Designing a minibinder for a bis(5'-nucleosyl)-tetraphosphatase

The target is bis(5'-nucleosyl)-tetraphosphatase [asymmetrical] from a Planctomycetota bacterium.

Target sequence: MSASLQFTPPPLPSLSESKISAAGLLLRRWHGGTDGHWRWLLVQNRKRGEWGFPKGHQDPGESLRETALRECAEETGIALLSIHEPPFELVYALPSGKAKQVAYFPARTSQERVVLSREHQAFAWLPRRDVRKRLIHDTLQKLFLAHVRSLE

Starting binder: MKVRVTFEDADGKETEVIGEIKELPSGYFIIEPEENPDEGPTISFAFPKKSLEDAIKRFKDLMEQALKDAGEDIKVTVEVIEE

This is the structural model for those sequences.
């Protein structure tokens, strides 16, 4: 559990006022050929043991989209993918009182092999039901379900 | 910087896409189609900076493998064509 994570449900986030920005991927891969199903990539943070999508902080000179691509390659070794816009966004308050924004871009890859960075201890390609169970934050679960609904 | 990405099938038929290579301040290279992604997915590649040559080779290898996994025997060639 992250003690620094607090958030407000998304009625009216002030996105332009965020001083700390991050981006990640709702990265999915088709598993099982013609009769298969989508699986999403989750990674487990080493420090807190929390599961989430690949994401990280925006570096100077990057768009949020570029951040998402770079962080995915850094954390998982997955470098070739298709990425979609617009992203799904979360805004929440940090203990410092600053707002943090995370943009999650839908993406697809054919790469299955994951090579984790040292910041993560595990990964899993999970079908929709198991992703929902693995995510512990309610707003991230809701964001994921909205993403899945947009695919239908 | 622009690149020409050529896809050659087993019969020798070629198609090509013009893309851009951008180097991020972090040292990663991104290779993407030149055209606007608003109307569809953008295929993107990011690779740690060691040399442009290594990034291009990795992109070629990954693209060929993805096509092979999709049942296509396609040779991919990447040529830098302008700055």

Every structure and binding outcome here is a computed prediction, with no measured affinity behind it.

1. Problem: What happens on changing the binder's isoleucine 30 to aspartate and methionine 63 to glutamine? Solution: The pair is predicted to destabilize the complex greatly, leaving no reliable binding mode. In the starting design, Ile30 on strand 3 rests against the target's Glu66 and Leu69, and Met63 on the helix against its Leu80. Both contacts probably suffer from polar replacements, and aspartate may also repel Glu66.

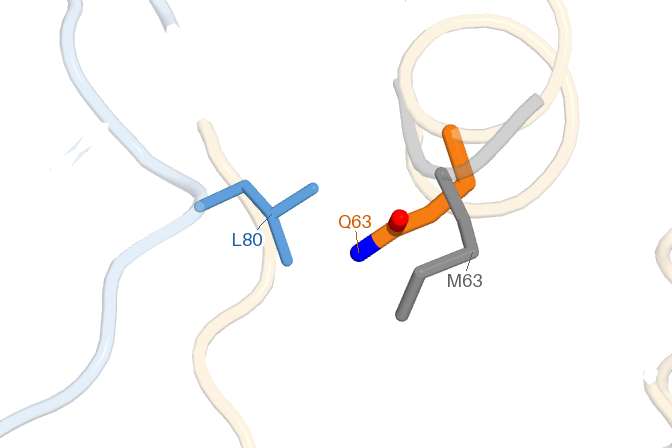
Methionine 63 to glutamine near the target's Leu80, laid onto the earlier pose, with the old side chain gray, the new one orange and target residues blue. Dashes in these pictures mark polar contacts in a single prediction; only those that persist from model to model count as bonds in the text.

2. Problem: How does the binder fare with isoleucine 30 to leucine and alanine 66 to isoleucine? Solution: The model predicts severe destabilization and cannot place the binder with confidence. Leucine keeps position 30 hydrophobic but changes its shape beside the target's Leu69. The helical Ala66 only grazes the target's Leu80 and Ser110, yet there may be little room for isoleucine.

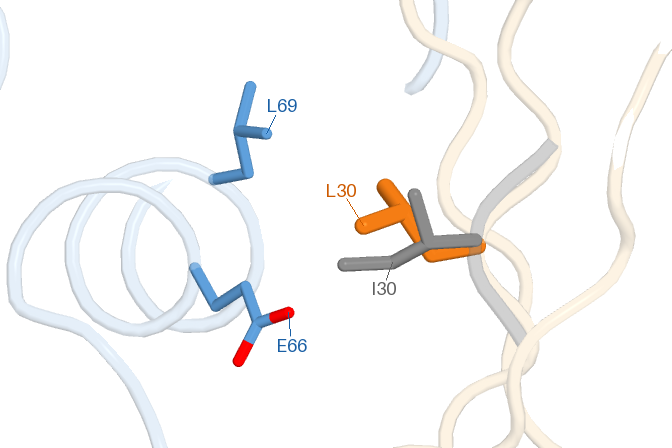
Isoleucine 30 to leucine, with the target's Glu66 and Leu69.

3. Problem: What about phenylalanine 45 to leucine, alanine 66 to serine and alanine 70 to tyrosine? Solution: This variant is predicted to destabilize the complex. Leu45 on strand 4 still meets the target's Ala79, while Ser66 hydrogen-bonds to its Ser110 and Tyr70 leans on the same residue. However, the binder's Ala46 loses its backbone hydrogen bond to Ala79, which may outweigh the additions.

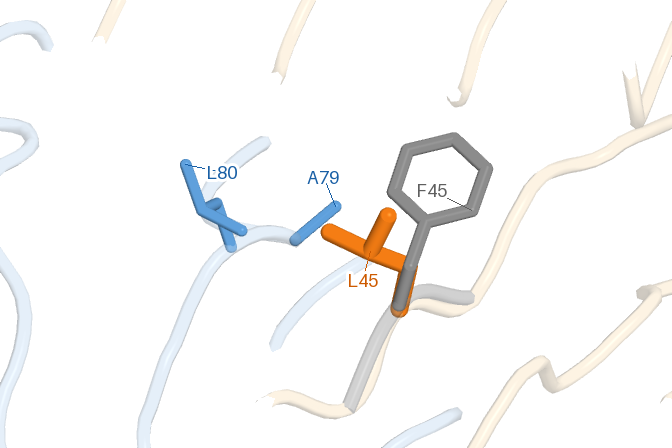
Phenylalanine 45 to leucine, with the target's Ala79 and Leu80.

4. Problem: And phenylalanine 45 to leucine with only alanine 70 to tyrosine? Solution: Destabilization is again predicted, so serine 66 is not needed for a loss. Leu45 and Tyr70 make the same contacts as before. This time the backbone hydrogen bonds from the binder's Thr42 and Ser44 to the target's Ile83 and Leu81 disappear, suggesting disturbed pairing between the two proteins' strands.

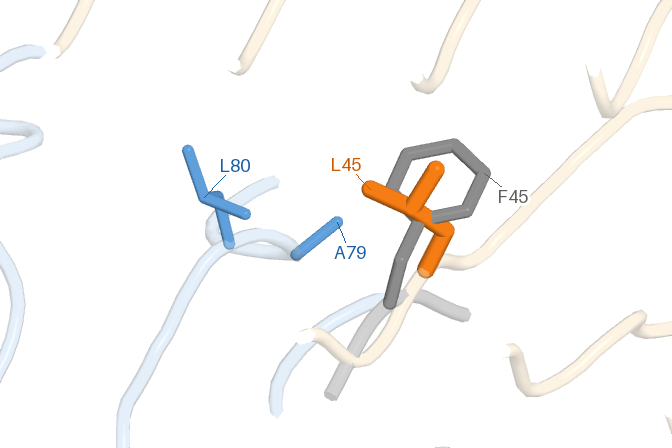
Phenylalanine 45 to leucine beside the target's Ala79 and Leu80.

5. Problem: What follows from methionine 63 to alanine and aspartate 69 to asparagine, both on the binder's helix? Solution: The complex is predicted to be less stable. Ala63 scarcely reaches the target's Leu80, and the binder's Leu62 loses touch with the target's Gln111. Position 69 makes no lasting contact in either form, though that does not rule out an indirect effect.

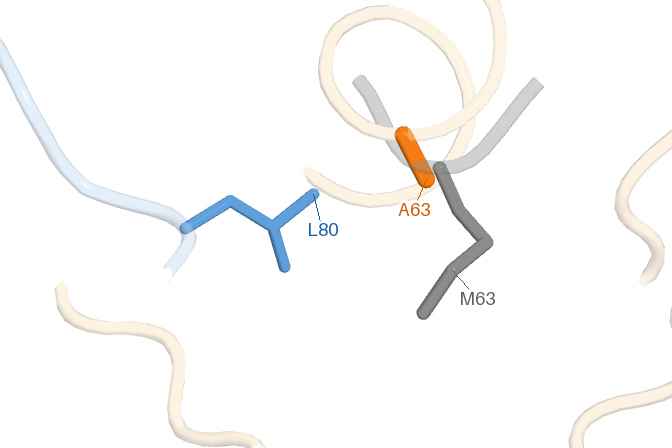
Methionine 63 to alanine, with the target's Leu80.

6. Problem: What comes of glutamate 32 to aspartate, alanine 46 to glycine and leucine 62 to methionine? Solution: Together they are predicted to destabilize the complex sharply, and no dependable pose emerges. Aspartate may be too short for Glu32's salt bridge to the target's Arg65. Glycine removes the methyl group that meets the target's Leu69, and methionine reshapes the contact with its Leu80 and Gln111.

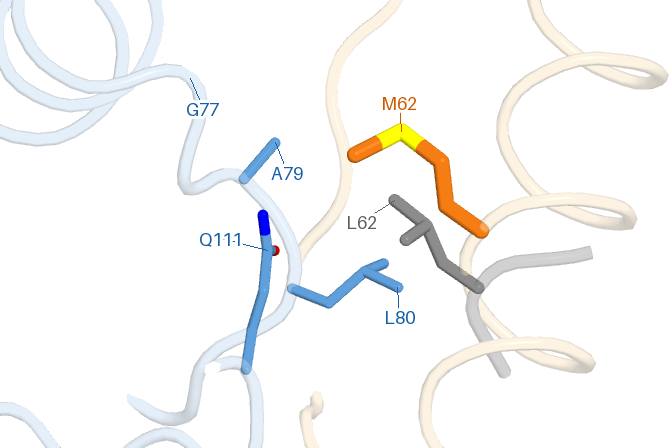
Leucine 62 to methionine, with the target's Ala79, Leu80 and Gln111.

7. Problem: How do lysine 22 to leucine, glutamate 32 to isoleucine and leucine 62 to isoleucine affect binding? Solution: A large destabilization is predicted, with the binder's placement uncertain. Lys22 and Glu32 form salt bridges with Glu66 and Arg65 on the target's helix, which hydrophobic replacements cannot do. Isoleucine is also a poorer helix former than the leucine it replaces beside the target's Leu80.

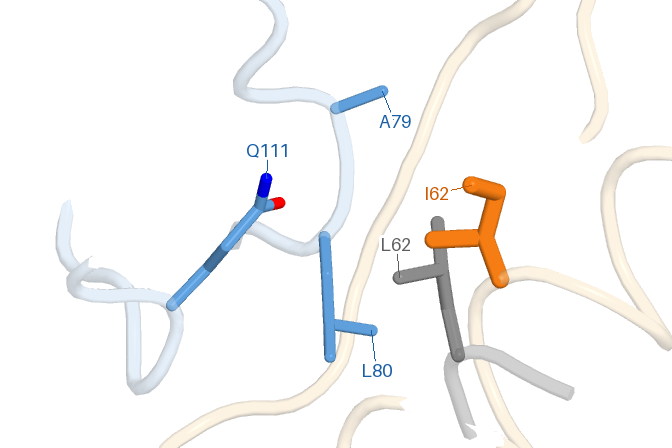
Leucine 62 to isoleucine, with the target's Ala79, Leu80 and Gln111.

8. Problem: What is the effect of isoleucine 43 to leucine and leucine 62 to histidine? Solution: The complex is predicted to lose much of its stability, and docking is unresolved. The binder's Ile43 only brushes the target's Leu80, Leu81 and Ser82. Histidine at 62 is a plausible culprit, since its polar ring replaces a hydrophobic partner of Leu80, but neither substitution is tested alone.

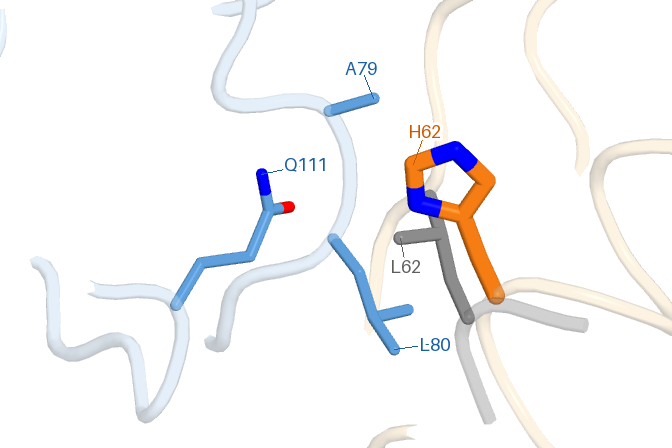
Leucine 62 to histidine, with the target's Ala79, Leu80 and Gln111.

9. Problem: Where do isoleucine 30 to lysine and serine 44 to isoleucine take the design? Solution: They are predicted to destabilize the complex heavily, with no trustworthy pose. Both original residues touch the target's Leu69, and Ser44 also makes a backbone hydrogen bond to its Leu81. Lysine could in principle pair with the target's Glu66, but a charge and extra bulk may fit poorly around Leu69.

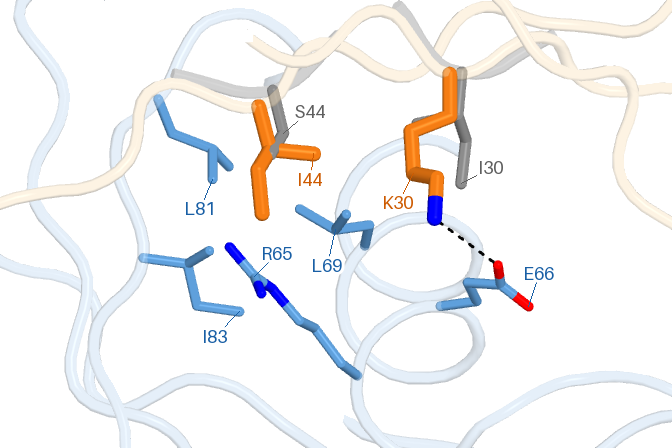
Serine 44 to isoleucine and isoleucine 30 to lysine, with the target's Glu66, Leu69 and Leu81.

10. Problem: What do proline 25 to valine and threonine 42 to aspartate do in the binder's loops? Solution: They are predicted to stabilize the complex greatly, and this variant becomes the current lead. Thr42 touched the target's Arg65 and bonded to Ile83 through the backbone. Asp42 instead lies against the target's Leu80 and Leu81, hydrogen-bonds to Ser82 and the Ser110 backbone, and forms a salt bridge with Arg108. Val25 trades proline's contact with the target's Gly61 for a faint one with Pro60. Elsewhere, the binder's Lys22 gains a hydrogen bond to the Gly61 backbone, and Glu32 settles against the target's Arg65 and Leu69. Aspartate's polar network is the likelier source of the gain, although the substitutions arrive together.

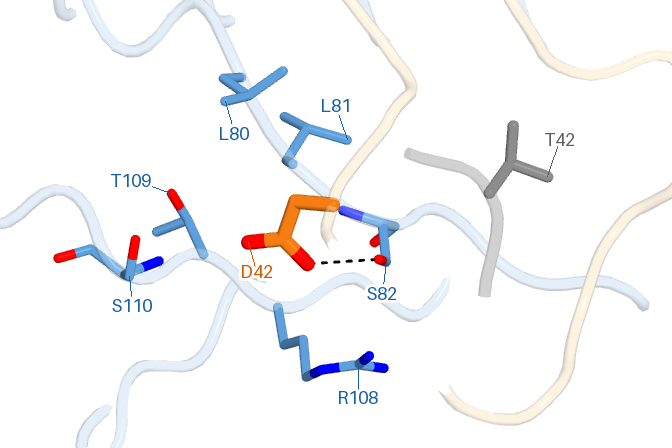
Threonine 42 to aspartate, with the old binder laid onto the new pose near the target's Ser82, Arg108 and Ser110.

11. Problem: How does the current lead respond to phenylalanine 47 to valine, aspartate 61 to glutamate and methionine 63 to alanine? Solution: The trio is predicted to stabilize the complex, and all three carry forward into a new lead. Val47 and Ala63 keep only slight contact with the target's Ala79 and Leu80, respectively, and position 61 has no steady partner. The binder's Phe45 now reaches Leu80, while Asp42 loses its bond to the Ser110 backbone. Trimming may let Phe45 settle in, but the contacts do not fully explain the gain. Alanine 63 also appeared in variant 5, so its company or background evidently matters.

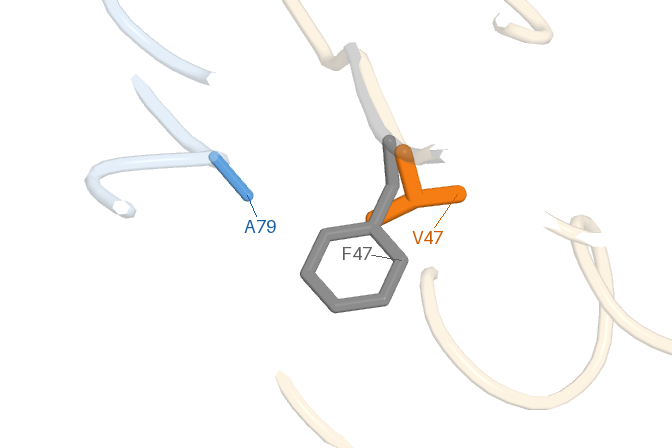
Phenylalanine 47 to valine, with the target's Ala79.

12. Problem: What about glutamate 32 to tyrosine, serine 44 to arginine and phenylalanine 59 to threonine? Solution: Strong destabilization is predicted, without a credible binding mode. Tyrosine cannot keep the salt bridge to the target's Arg65, and threonine offers its Leu80 less hydrophobic surface. Arginine probably crowds the space Ser44 occupies among the target's Leu69, Leu81 and Ile83.

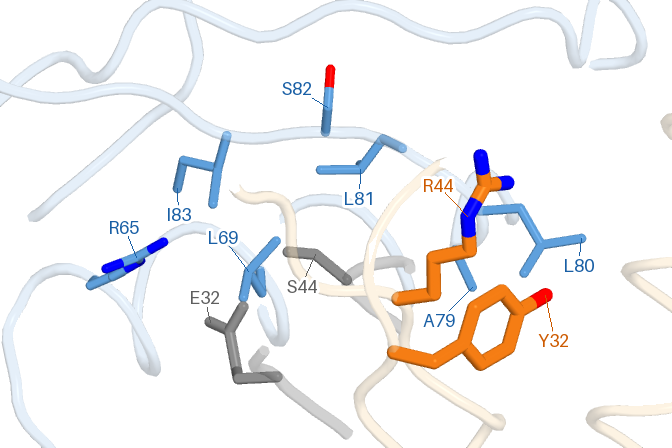
Serine 44 to arginine and glutamate 32 to tyrosine, with the target's Arg65, Leu69, Leu81 and Ile83.

13. Problem: What results from tyrosine 28 to lysine, isoleucine 31 to valine and aspartate 42 to glutamine? Solution: The variant is predicted to destabilize the complex severely, leaving its pose in doubt. Tyr28 lies across the target's Arg70 and Glu74, where lysine lacks a broad ring to offer. Neutral glutamine cannot form Asp42's salt bridge with the target's Arg108. Ile31 only skims the target's Leu69, so it may matter less.

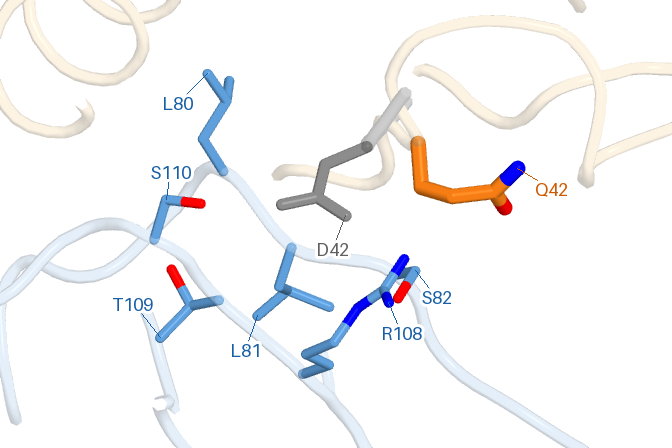
Aspartate 42 to glutamine, with the target's Ser82, Arg108 and Ser110.

14. Problem: How does strand 4 respond to phenylalanine 45 to tyrosine and alanine 46 to proline? Solution: The prediction is a major destabilization, with no convincing placement. Proline has no backbone NH to donate, which probably disrupts Ala46's pairing with the target's Ala79. Tyrosine adds a hydroxyl to a ring that sits against the target's nonpolar Ala79 and Leu80.

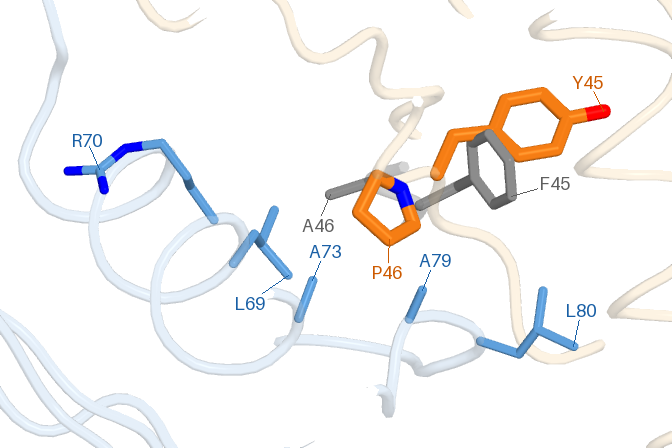
Alanine 46 to proline and phenylalanine 45 to tyrosine, with the target's Leu69, Ala79 and Leu80.

15. Problem: What happens with leucine 24 to glycine, asparagine 36 to serine and serine 44 to glycine? Solution: These are predicted to destabilize the complex greatly, and docking becomes unreliable. In the current lead, Leu24 touches the target's Glu62 and Arg70, while the loop residue Asn36 hydrogen-bonds to its Arg65 and the Ile83 backbone. Serine may not reach as far, and the glycines remove packing and may loosen their strands.

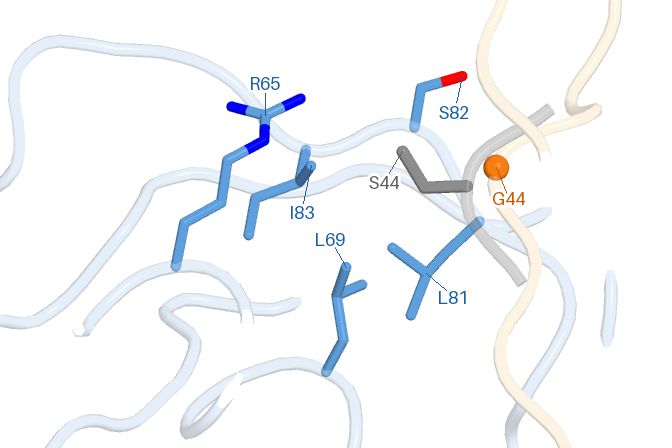
Serine 44 to glycine, with the target's Leu69, Leu81 and Ile83.

16. Problem: How do glutamate 32 to alanine, aspartate 42 to glutamate and phenylalanine 45 to alanine compare with the current lead? Solution: They are predicted to destabilize the complex. Ala32 loses the target's Arg65 and Leu69, and Ala45 hardly reaches its Ala79 and Leu80. The longer Glu42 hydrogen-bonds to the target's Ser110 but gives up the Ser82 bond and Arg108 salt bridge, so keeping the charge does not keep the partners. The binder's Glu20 also comes near the target's like-charged Glu66.

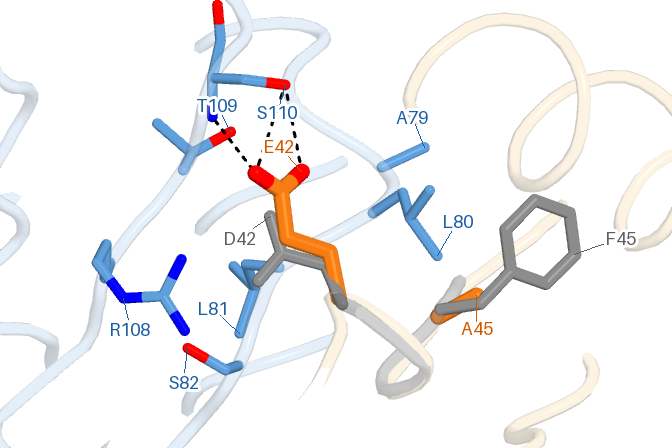
Aspartate 42 to glutamate and phenylalanine 45 to alanine, with the target's Leu80, Ser82, Arg108 and Ser110.

17. Problem: What is the outcome of valine 25 to phenylalanine and alanine 46 to glycine? Solution: Predicted stability falls steeply. Phe25 finds no steady partner, while Gly46 loses both the contact with the target's Leu69 and the backbone bond to its Ala79. Contacts along the target's helix shift as well. Glycine's flexibility may fray this end of the strand pairing.

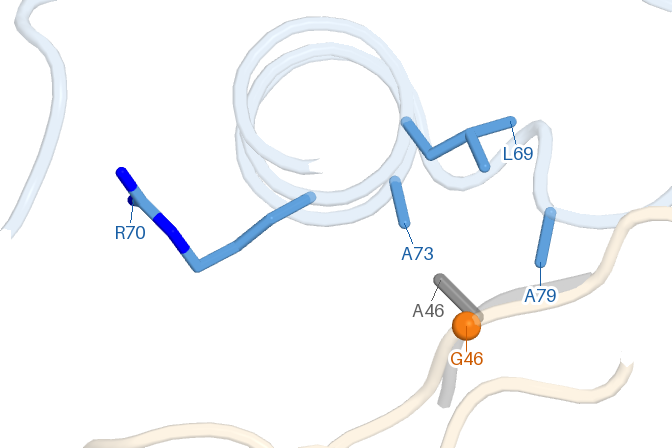
Alanine 46 to glycine, with the target's Leu69, Ala73 and Ala79.

18. Problem: What do phenylalanine 45 to leucine and alanine 66 to serine do to the current lead? Solution: They are predicted to destabilize the complex greatly. Leu45 still touches the target's Ala79 and Leu80, and both Ser66 and Asp42 gain hydrogen bonds to its Ser110. These contacts do not explain the loss, though leucine 45 also features in the weaker variants 3 and 4.

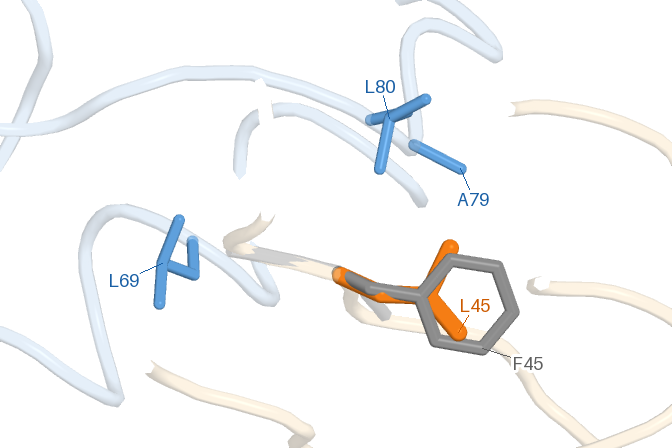
Phenylalanine 45 to leucine, with the target's Leu69, Ala79 and Leu80.

19. Problem: How does the binder take leucine 24 to lysine and alanine 66 to leucine? Solution: A large destabilization is predicted, with no well-defined pose. Lysine might pair with the target's Glu62, but would also approach its positive Arg70. Leucine at 66 may crowd the target's Leu80 and Ser110, although even the small serine appears only in weaker variants.

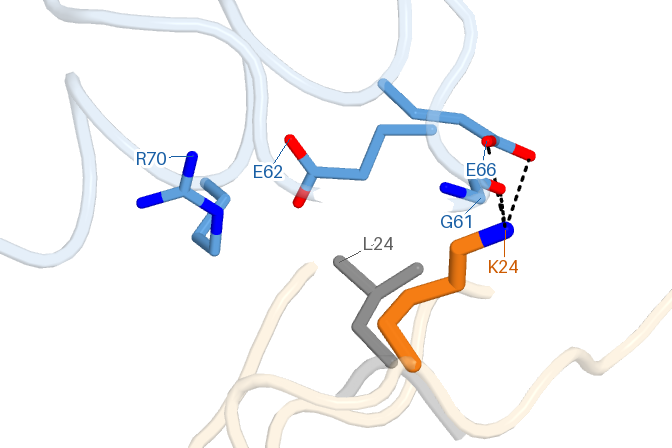
Leucine 24 to lysine, with the target's Glu62, Glu66 and Arg70.

The best design overall is variant 11, predicted to form a far more stable complex than the start, with a confidently modelled interface. It carries proline 25 to valine, threonine 42 to aspartate, phenylalanine 47 to valine, aspartate 61 to glutamate and methionine 63 to alanine.

Final binder: MKVRVTFEDADGKETEVIGEIKELVSGYFIIEPEENPDEGPDISFAVPKKSLEDAIKRFKELAEQALKDAGEDIKVTVEVIEE

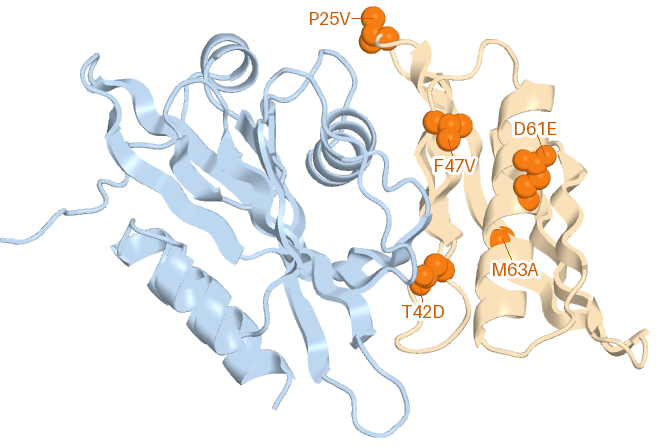
The final complex, with the target pale blue, the binder pale orange and side chains that differ from the start as orange spheres.

What does this target want? Since every variant combines substitutions, preferences at single positions remain inferences. The predictions favor a binder strand whose residues 43, 44 and 46 pair through the backbone with the target's Leu81 and Ala79, with small side chains such as Ser44 and Ala46 facing its Leu69. They favor hydrophobic cover from Ile30 over Leu69, and from Phe45, Phe59 and Leu62 around the target's Leu80, while the binder's positions 47 and 63 can be smaller.

Around that core, the predictions favor matched charges: the binder's Asp42 with the target's Arg108, Glu32 with Arg65, and Lys22 with Glu66. The binder's Asn36 adds hydrogen bonds, while Leu24 and Tyr28 flank the target's Arg70. They disfavor variants that remove those charges, put glycine or proline in the pairing strand, enlarge positions 44 or 66, or replace Ile30, Phe45 or Leu62, even with similar residues.